The site on this PadR family transcriptional regulator, a DNA-binding protein from Actinomycetes, posed a mixed chemical problem. Its helices offered small or nonpolar residues interspersed with charged ones, and an adjoining loop placed acidic and basic side chains side by side. An antibody Fv had to cover the nonpolar surface while accommodating the charges. Every structure and binding outcome described here was computed, and none was measured.

Target: MGGGPRMTIPTRLVLEALVGASDRELYGVEIGELATLRSGTVHPILARLEGVGWLTSRWEEIDPQVEGRPPRRYYRLTAEGAVAARAALARAHRPAVAWLRPQVGET

Starting Fv: VH: EVKLQQSGAELVKPGASVKLSCTASGFTLTRYNMHWVKQRPGQGLEWIGRIYPRNGFTKYDPKFQGKATITVDMYSNIAYLRLTSLTSEDTAVYYCGRGYPYLGIDLWGAGTTVTVSS VL: DIELTQSPSSVPVTLGESVSISCRSSTSSGSLLLALALYWFLQRPGQSPQLLIYYASERESGVSDRFSGSGSGTDFTLRISRVEAGDFGVYYCLQDTLRPITFGSGTKLEIK

Predicted starting complex, target first:
């Protein structure tokens, strides 16, 4: 688990939404609404976060014919992701805190 | 100036309900958890619950489920605490506080005294 | 839920002395609770609480370097060097994990 994702403004907004709802799962549209981001911006960020192990996802287990809609993909922070996301947001918010200073992605 | 302005003292009868307000000035509520904390006379701090205004999600200490309801009006920038079925055990100072979900409570209101008198 | 037990419950202190305040968590380890965010607050008489320390060891902006936090796992300490008149009041630890938030029982720092 080297460095985290680059903390661009859209990435911070997605992480804030996930940390703010850390006691439940969110699906992509919901995250986009909370982050004030379009789907085309949100989904690449979610994919990156899942790729680095900060996020996990599952498909909703529904019968689409009974529910009248496709299943949703739900996301939640992993245990590592919850710690890492909070630390990364704190560093981005208060960059003068030396122990929280982000390391530029190395190796 | 960044501050939380709490509503004035309340004197209420047992069995009544009360709604306390906490108005944010100098910032908007959207990215902060808004917390409510109870302190009975001469006693410690008790966390009641929080709301994250962006999604409306609440979490309560189990002791306050059914007693307390936390809401927010994002347009007026006000957080509320409603307490129901008041008893003498509810006589306390009630603080509101804000904090990013990742930084804890970094700003507190001055508190609102609620006195439940028979 | 996580219970936070502070000790001592009260400590008389002479101005200029140093003092340590303990906060102990009810959890048996820090494994899945590595996200445990521990905070320290001071409540002076008649005032609302003031954040001193976040993440167990980081001072909030404007807080004197006479305050330092330390600890890991289930045991945390707030040290106050060279106690001044403005340091008297009740100190609370707080944890903010994925579980319900809890305050410690409180430690009253009073003039000896």
């Amino acid at each position: 688990m080297g460095g985290g994702p680059r903390m661009t403004i859209p990435t911070r907004l997605v992480l804030e939404a996930l940390v703010g709802a850390s006691d439940r799962e969110l699906y992509g549209v919901e995250i986009g609404e909370l982050a004030t981001l379009r789907s085309g911006t949100v989904h690449p960020i979610l994919a990156r976060l899942e790729g680095v192990g900060w996020l996990t996802s599952r498909w909703e287990e529904i019968d689409p014919q009974v529910e009248g809609r496709p299943p949703r993909r739900y996301y939640r922070l992993t245990a590592e992701g919850a710690v890492a996301a909070r630390a990364a947001l704190a560093r981005a918010h208060r960059p003068a805190v030396a122990w929280l200073r982000p390391q530029v992605g190395e190796t | 100036e960044v501050k939380l302005q709490q509503s004035g003292a309340e004197l209420v009868k047992p069995g009544a309900s009360v709604k306390l307000s906490c108005t944010a000035s100098g910032f908007t509520l959207t990215r902060y958890n808004m917390h409510w904390v109870k302190q009975r006379p001469g006693q410690g701090l008790e966390w009641i619950g929080r709301i994250y205004p962006r999604n409306g999600f609440t979490k309560y200490d189990p002791k306050f489920q059914g007693k307390a309801t936390i809401t927010v009006d994002m347009y007026s920038n006000i957080a509320y605490l409603r307490l129901t079925s008041l008893t003498s055990e509810d006589t306390a100072v009630y603080y509101c506080g804000r904090g990013y979900p990742y930084l804890g409570i970094d700003l507190w209101g001055a508190g609102t005294t609620v006195t439940v008198s028979s | 839920d996580i219970e936070l037990t502070q000790s001592p419950s009260s400590v008389p202190v002479t101005l200029g002395e140093s003092v340590s305040i303990s906060c102990r968590s009810s959890t048996s380890s820090g494994s899945l609770l590595l996200a445990l965010a521990l905070y320290w607050f001071l409540q002076r008489p008649g005032q609302s609480p003031q954040l001193l320390i976040y993440y167990a060891s980081e001072r909030e902006s404007g807080v004197s370097d006479r305050f330092s936090g330390s600890g890991s796992g289930t045991d945390f300490t707030l040290r106050i060097s060279r106690v001044e008149a403005g340091d008297f009041g009740v100190y609370y630890c707080l944890q903010d994990t994925l579980r319900p938030i809890t305050f410690g029982s409180g430690t009253k720092l009073e003039i000896k």

Antibody residues are marked HC (heavy chain) or LC (light chain) and numbered sequentially along each chain; unmarked residues belong to the target. Each variant was built from, and compared with, the parent sequence, meaning the best design up to that point.

## Variant 1

HC F57→S and HC Y100→W replaced a CDR-H2 ring resting against A21, R24 and L26 and a CDR-H3 ring beside H93. The pair brought a large predicted loss. No reliable binding arrangement emerged. Serine could have covered little of the phenylalanine's patch, although the bulkier tryptophan may also have contributed.

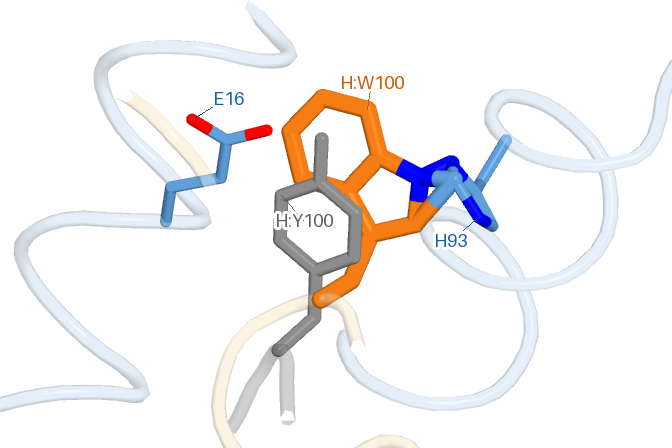
HC Y100→W near E16 and H93, with the old side chain gray, the new one orange and target residues blue. Dashes in these pictures mark polar contacts in a single prediction; a bond that most other predictions lack is treated as absent in the text.

## Variant 2

HC R31→Q altered the CDR-H1 salt-bridge partner of E16, while HC F57→N and HC Y100→N replaced the same two rings. This variant ranked far lower, and its placement was uncertain. Giving up a charge pair and two aromatic surfaces at once plausibly left too little to anchor it.

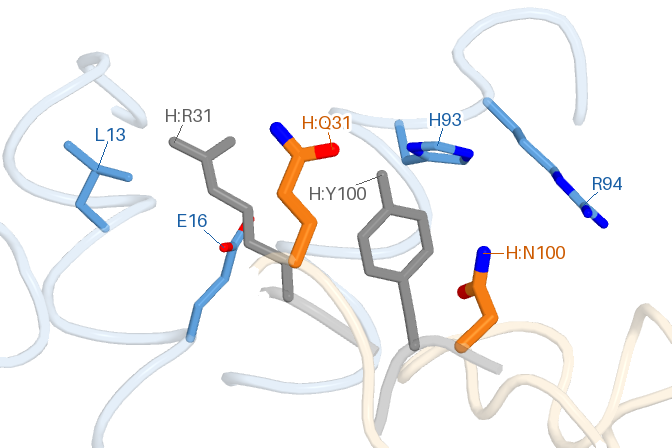
HC R31→Q and HC Y100→N, overlaid on the parent pose, near L13, E16, H93 and R94.

## Variant 3

HC Y100→A and HC P101→R changed residues touching H93 and V19/G20, respectively. LC Y55→F removed a hydroxyl from a CDR-L2 residue that met A90 and hydrogen-bonded to the R86 backbone. The combination was predicted to be damaging, and the complex could not be modelled dependably. Arginine may have suited the nonpolar V19/G20 surface poorly, but its effect was not isolated.

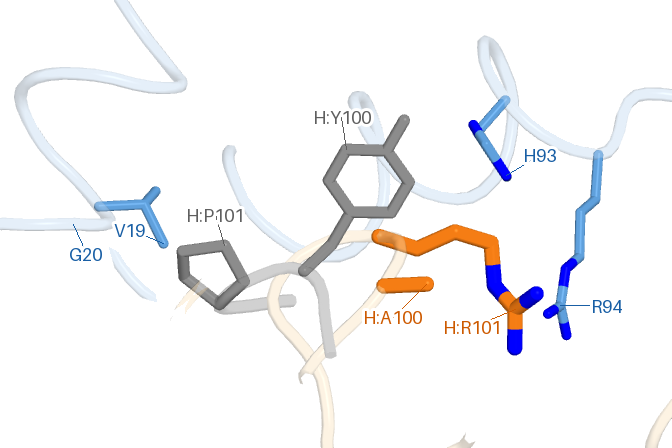
HC P101→R and HC Y100→A, overlaid on the parent pose, near V19, G20, H93 and R94.

## Variant 4

HC Y102→W enlarged the CDR-H3 ring lying among E16, R86, L89, A90 and H93. HC I105→P changed a residue without steady target contact. A large predicted gain followed, and this variant became the parent sequence.

The tryptophan met the same residues, but the pose shifted: LC Y54 reached V97, while HC L103 left A90 and H93. A broader ring or a proline-stiffened loop could each have explained the gain.

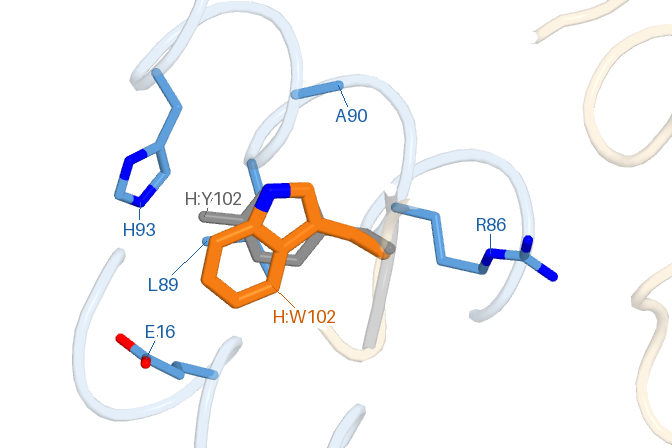
HC Y102→W among E16, R86, L89, A90 and H93.

## Variant 5

HC N33→Y enlarged a CDR-H1 residue with no persistent contact, and HC F57→Y added a hydroxyl to the ring against A21, R24 and L26. The variant was predicted to bind more weakly.

HC Y33 touched G20 and hydrogen-bonded to the V19 and G20 backbone, while HC Y57 kept its contacts and bonded to E30. HC N55 lost its bond to the G20 backbone, so the additions may partly have displaced an existing interaction.

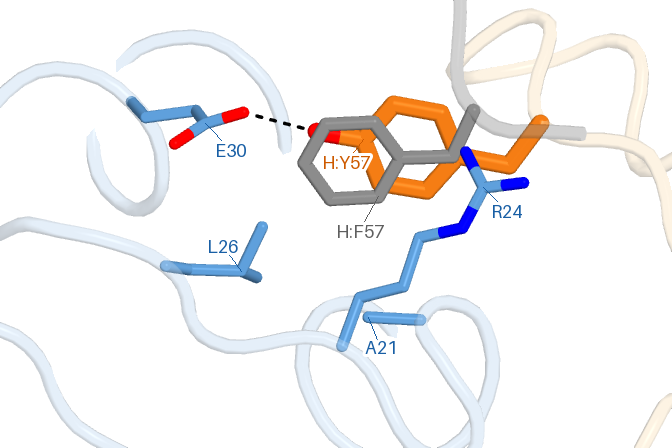
HC F57→Y beside A21, R24, L26 and E30.

## Variant 6

Three CDR-H2 swaps were combined: HC R54→E, HC F57→G and HC T58→L. The arginine had hydrogen-bonded to the L34 backbone, the phenylalanine had covered A21, R24 and L26, and the threonine backbone had bonded to R24. The predicted loss was large, with no trustworthy pose. Deleting the ring, reversing a charge and loosening the loop with glycine were all possible causes.

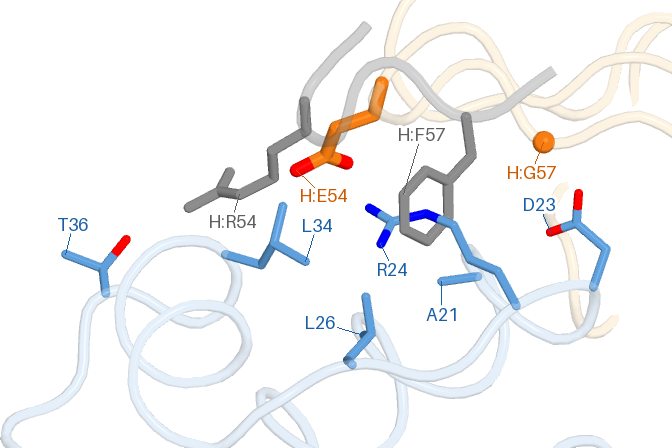
HC F57→G and HC R54→E near A21, D23, R24, L26, L34 and T36.

## Variant 7

HC N33→Y, at the position lacking steady contact, was paired with HC N55→I, where asparagine had touched L34 and bonded to the G20 backbone. The pair was predicted to be tolerated, without advantage, and was not retained.

HC Y33 again bonded to the V19 and G20 backbone, and HC I55 lay against A21 and L34. These contacts may have offset the separation of HC F57 from L26 and of LC Y54 from V97.

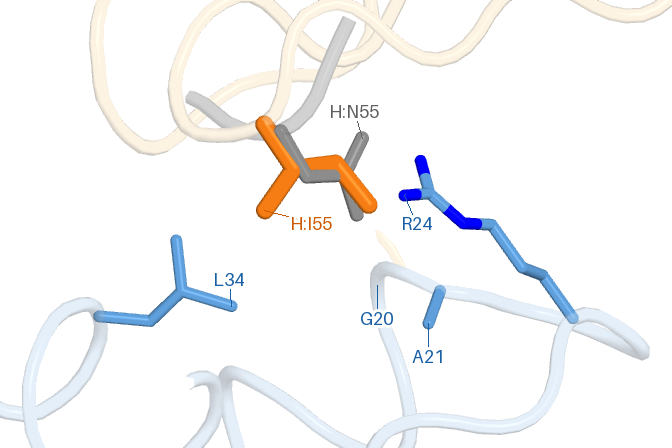
HC N55→I near G20, A21, R24 and L34.

## Variant 8

HC R50→K and HC T58→V changed residues hydrogen-bonded to S22 and, through the antibody backbone, to R24. LC Y39→S shortened a CDR-L1 residue that grazed R86. The result ranked far below the parent sequence.

Both hydrogen bonds faded to marginal contacts, and LC S39 made no lasting contact. The pose shifted, parting HC L103 from R94 and LC Y54 and LC E58 from V97. The bonds to the target loop may have helped orient the whole Fv.

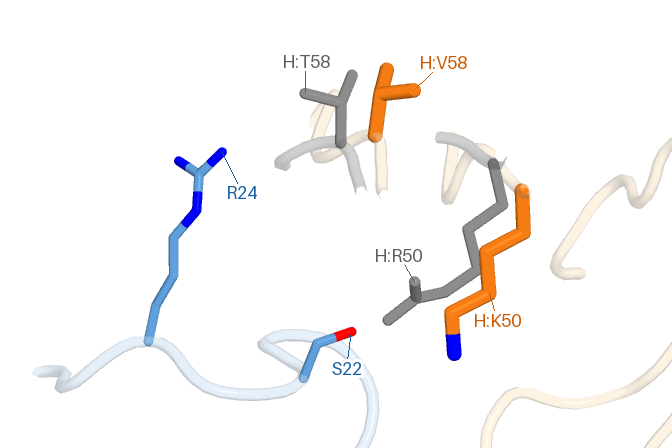
HC R50→K and HC T58→V beside S22 and R24.

## Variant 9

HC F57→Y, against A21, R24 and L26, was combined with HC W102→Y, among E16, R86, L89, A90 and H93. Together they were predicted to be damaging.

Both rings kept their neighbors, and HC Y57 bonded to E30. HC L103 regained A90 and H93, while LC Y54 left R94. These exchanges did not clearly explain the loss.

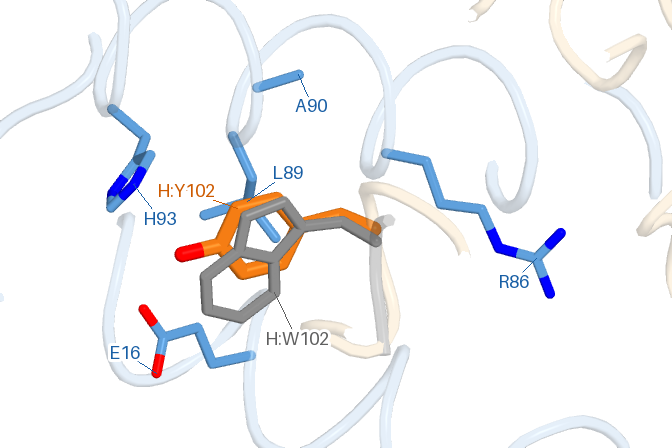
HC W102→Y among E16, R86, L89, A90 and H93.

## Variant 10

HC Y52→R replaced a ring lying over G20. LC E58→M replaced a glutamate that touched V97 and W99 and hydrogen-bonded to the latter. Much weaker binding was predicted, and no convincing pose was found. Glycine leaves backbone exposed, which a flat ring probably covered better than a flexible cation, though the methionine may have shared responsibility.

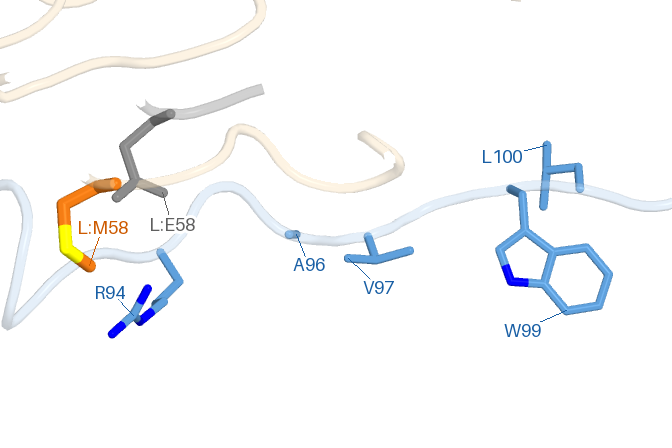
LC E58→M near R94, A96, V97, W99 and L100.

## Variant 11

HC R54→P and HC N55→I replaced residues hydrogen-bonded to the backbone of L34 and G20, respectively; the asparagine had also touched L34. HC W102→Y reduced the ring between E16 and the R86–H93 stretch. The combination was predicted to be advantageous and became the parent sequence.

In a shifted pose, HC P54 met L34, and HC I55 covered A21, R24 and L34 while its backbone bonded to R24. HC Y102 kept the tryptophan's neighbors, HC L103 reached H93, and HC F57 traded L26 for S22. The HC R50–S22 hydrogen bond and HC K59–D23 salt bridge disappeared. Nonpolar coverage of L34 may have outweighed these losses, although no swap was tested alone.

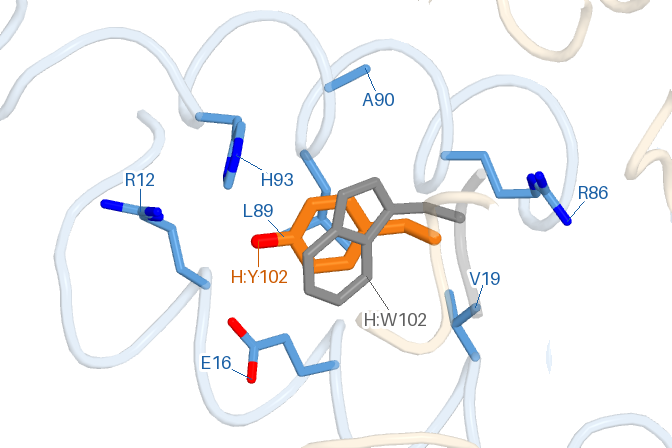
HC W102→Y near R12, E16, V19, R86, L89, A90 and H93.

## Variant 12

HC I55→Q changed the residue covering A21, R24 and L34. LC Y55→N replaced a ring against A90, and LC D96→Y replaced the CDR-L3 salt-bridge partner of R86. This variant ranked lower.

HC Q55 touched L26 and L34 but lost A21 and R24. LC N55 bonded to the A90 backbone, and LC Y96 only brushed R86. Added contacts elsewhere with A21, A87 and A90 apparently could not compensate for the lost charge pair and isoleucine packing.

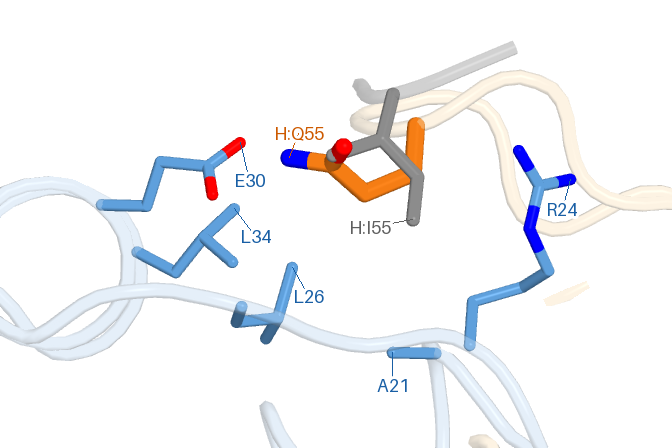
HC I55→Q near A21, R24, L26, E30 and L34.

## Variant 13

LC L33→F and LC Y55→R changed residues touching V83 and A90, respectively. The prediction was essentially unchanged, so the parent sequence stood. Both contacts persisted, although LC R55 approached the like-charged R91. These positions seemed to accept different side chains that still reached the helix.

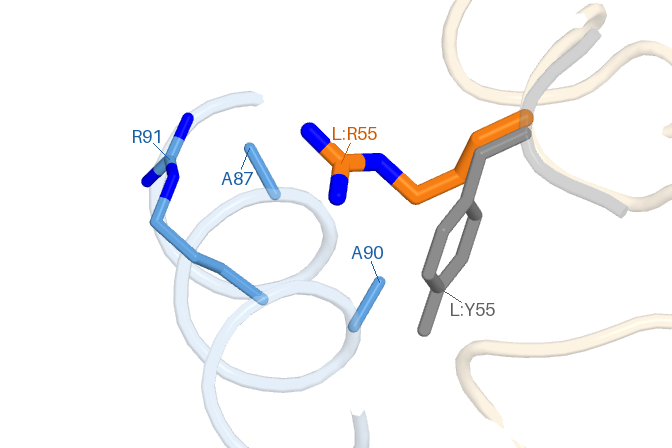
LC Y55→R, with the parent antibody overlaid on the new pose, near A87, A90 and R91.

## Variant 14

HC I55→A trimmed the residue against A21, R24 and L34, and HC Y102→V removed the ring among E16, R86, L89, A90 and H93. The outcome was a predicted loss.

HC A55 retained only L34. HC V102 gained V19 and a bond from its backbone to R86, but lost E16 and H93. HC Y100 engaged E16, while HC P101 left V19 and G20. The smaller side chains probably filled the interface less completely.

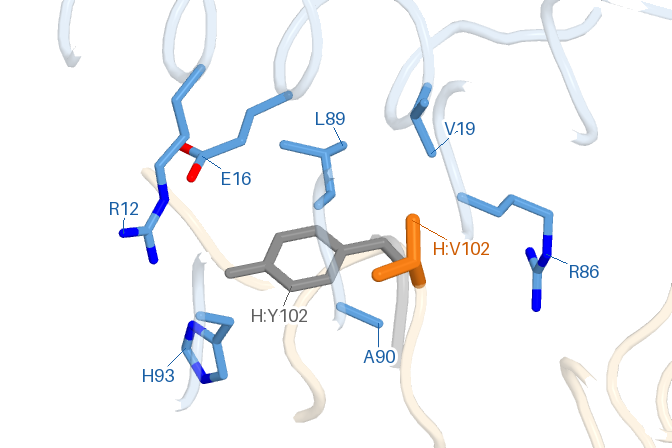
HC Y102→V near R12, E16, V19, R86, L89, A90 and H93.

## Variant 15

HC F57→Y modified the ring now against A21, S22 and R24, and LC P100→L changed a CDR-L3 residue lacking steady contact. This variant was predicted to bind more tightly and became the parent sequence.

HC Y57 kept A21 and R24 and bonded to D23, rather than E30 as in variants 5 and 9. The HC K59–D23 salt bridge returned, HC L103 reached A90, and LC Y55 replaced LC L36 at A87. The hydroxyl may have found a better partner in this pose, or LC L100, still without steady contact, may have acted indirectly.

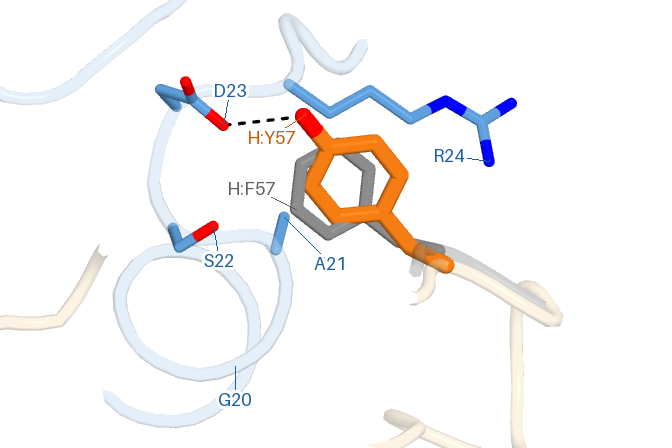
HC F57→Y near G20, A21, S22, D23 and R24.

## Variant 16

HC P101→H changed the residue over V19 and G20, LC A37→D one that skimmed R86, and LC L98→W one against A82. The swaps were predicted to be damaging.

HC H101 added a bond to the E16 backbone, LC D37 formed a salt bridge with R86, and LC W98 spread across S22, D23, L77, A82 and R86. HC R50 also regained S22. However, HC I55 lost its backbone bond to R24, and HC L103 left A90 and H93, suggesting that the added bulk disturbed the existing fit.

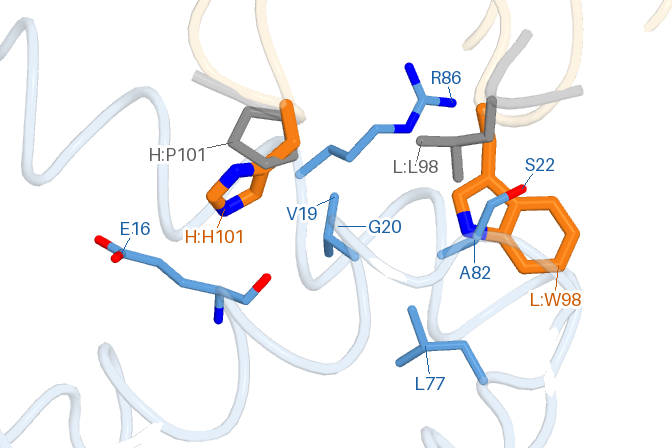
LC L98→W and HC P101→H near E16, V19, G20, S22, L77, A82 and R86.

## Variant 17

LC L32→S and LC E58→N changed residues with no steady target contact in this parent. The variant ranked about level and was not adopted. Neither new residue engaged the target consistently, which probably explained the indifference.

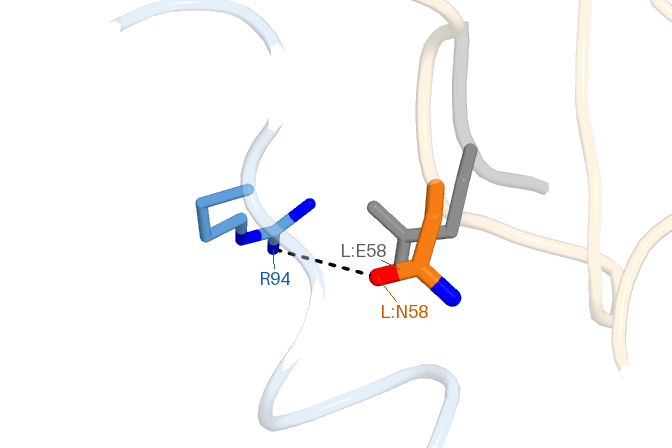
LC E58→N near R94.

## The resulting design

Variant 15 was the best overall and ranked far above the starting Fv, with a confidently predicted interface. It carried HC R54→P, HC N55→I, HC F57→Y, HC I105→P and LC P100→L, with HC 102 restored to tyrosine.

Final Fv: VH: EVKLQQSGAELVKPGASVKLSCTASGFTLTRYNMHWVKQRPGQGLEWIGRIYPPIGYTKYDPKFQGKATITVDMYSNIAYLRLTSLTSEDTAVYYCGRGYPYLGPDLWGAGTTVTVSS VL: DIELTQSPSSVPVTLGESVSISCRSSTSSGSLLLALALYWFLQRPGQSPQLLIYYASERESGVSDRFSGSGSGTDFTLRISRVEAGDFGVYYCLQDTLRLITFGSGTKLEIK

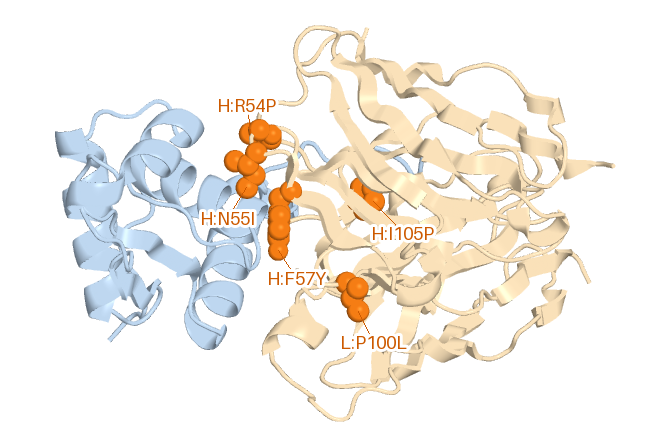
The final complex, with the target pale blue, the antibody pale orange and side chains differing from the start shown as orange spheres.

The predictions favored an aromatic residue at HC 102, spanning E16 and the R86–H93 helix, flanked by HC Y100 at H93, compact HC P101 over V19/G20 and HC L103 at A90/H93. In CDR-H2 they favored a ring at HC 52 over G20, nonpolar HC P54 and HC I55 against L34, and a ring at HC 57 against A21/R24, with tyrosine appearing in a gain only when it reached D23. Complementary charges completed the modelled interface: HC R31 with E16, HC K59 with D23 and LC D96 with R86. Prolines deserved attention even away from the target, since both HC I105→P and LC P100→L accompanied predicted gains.

Because swaps were always combined, these preferences remained inferences. The predictions argued against shrinking the rings at HC 57, HC 100 and HC 102 to nonaromatic residues, removing the charge partners of E16 or R86, and placing bulk at HC 101 or LC 98 where extra contacts came at the expense of established ones.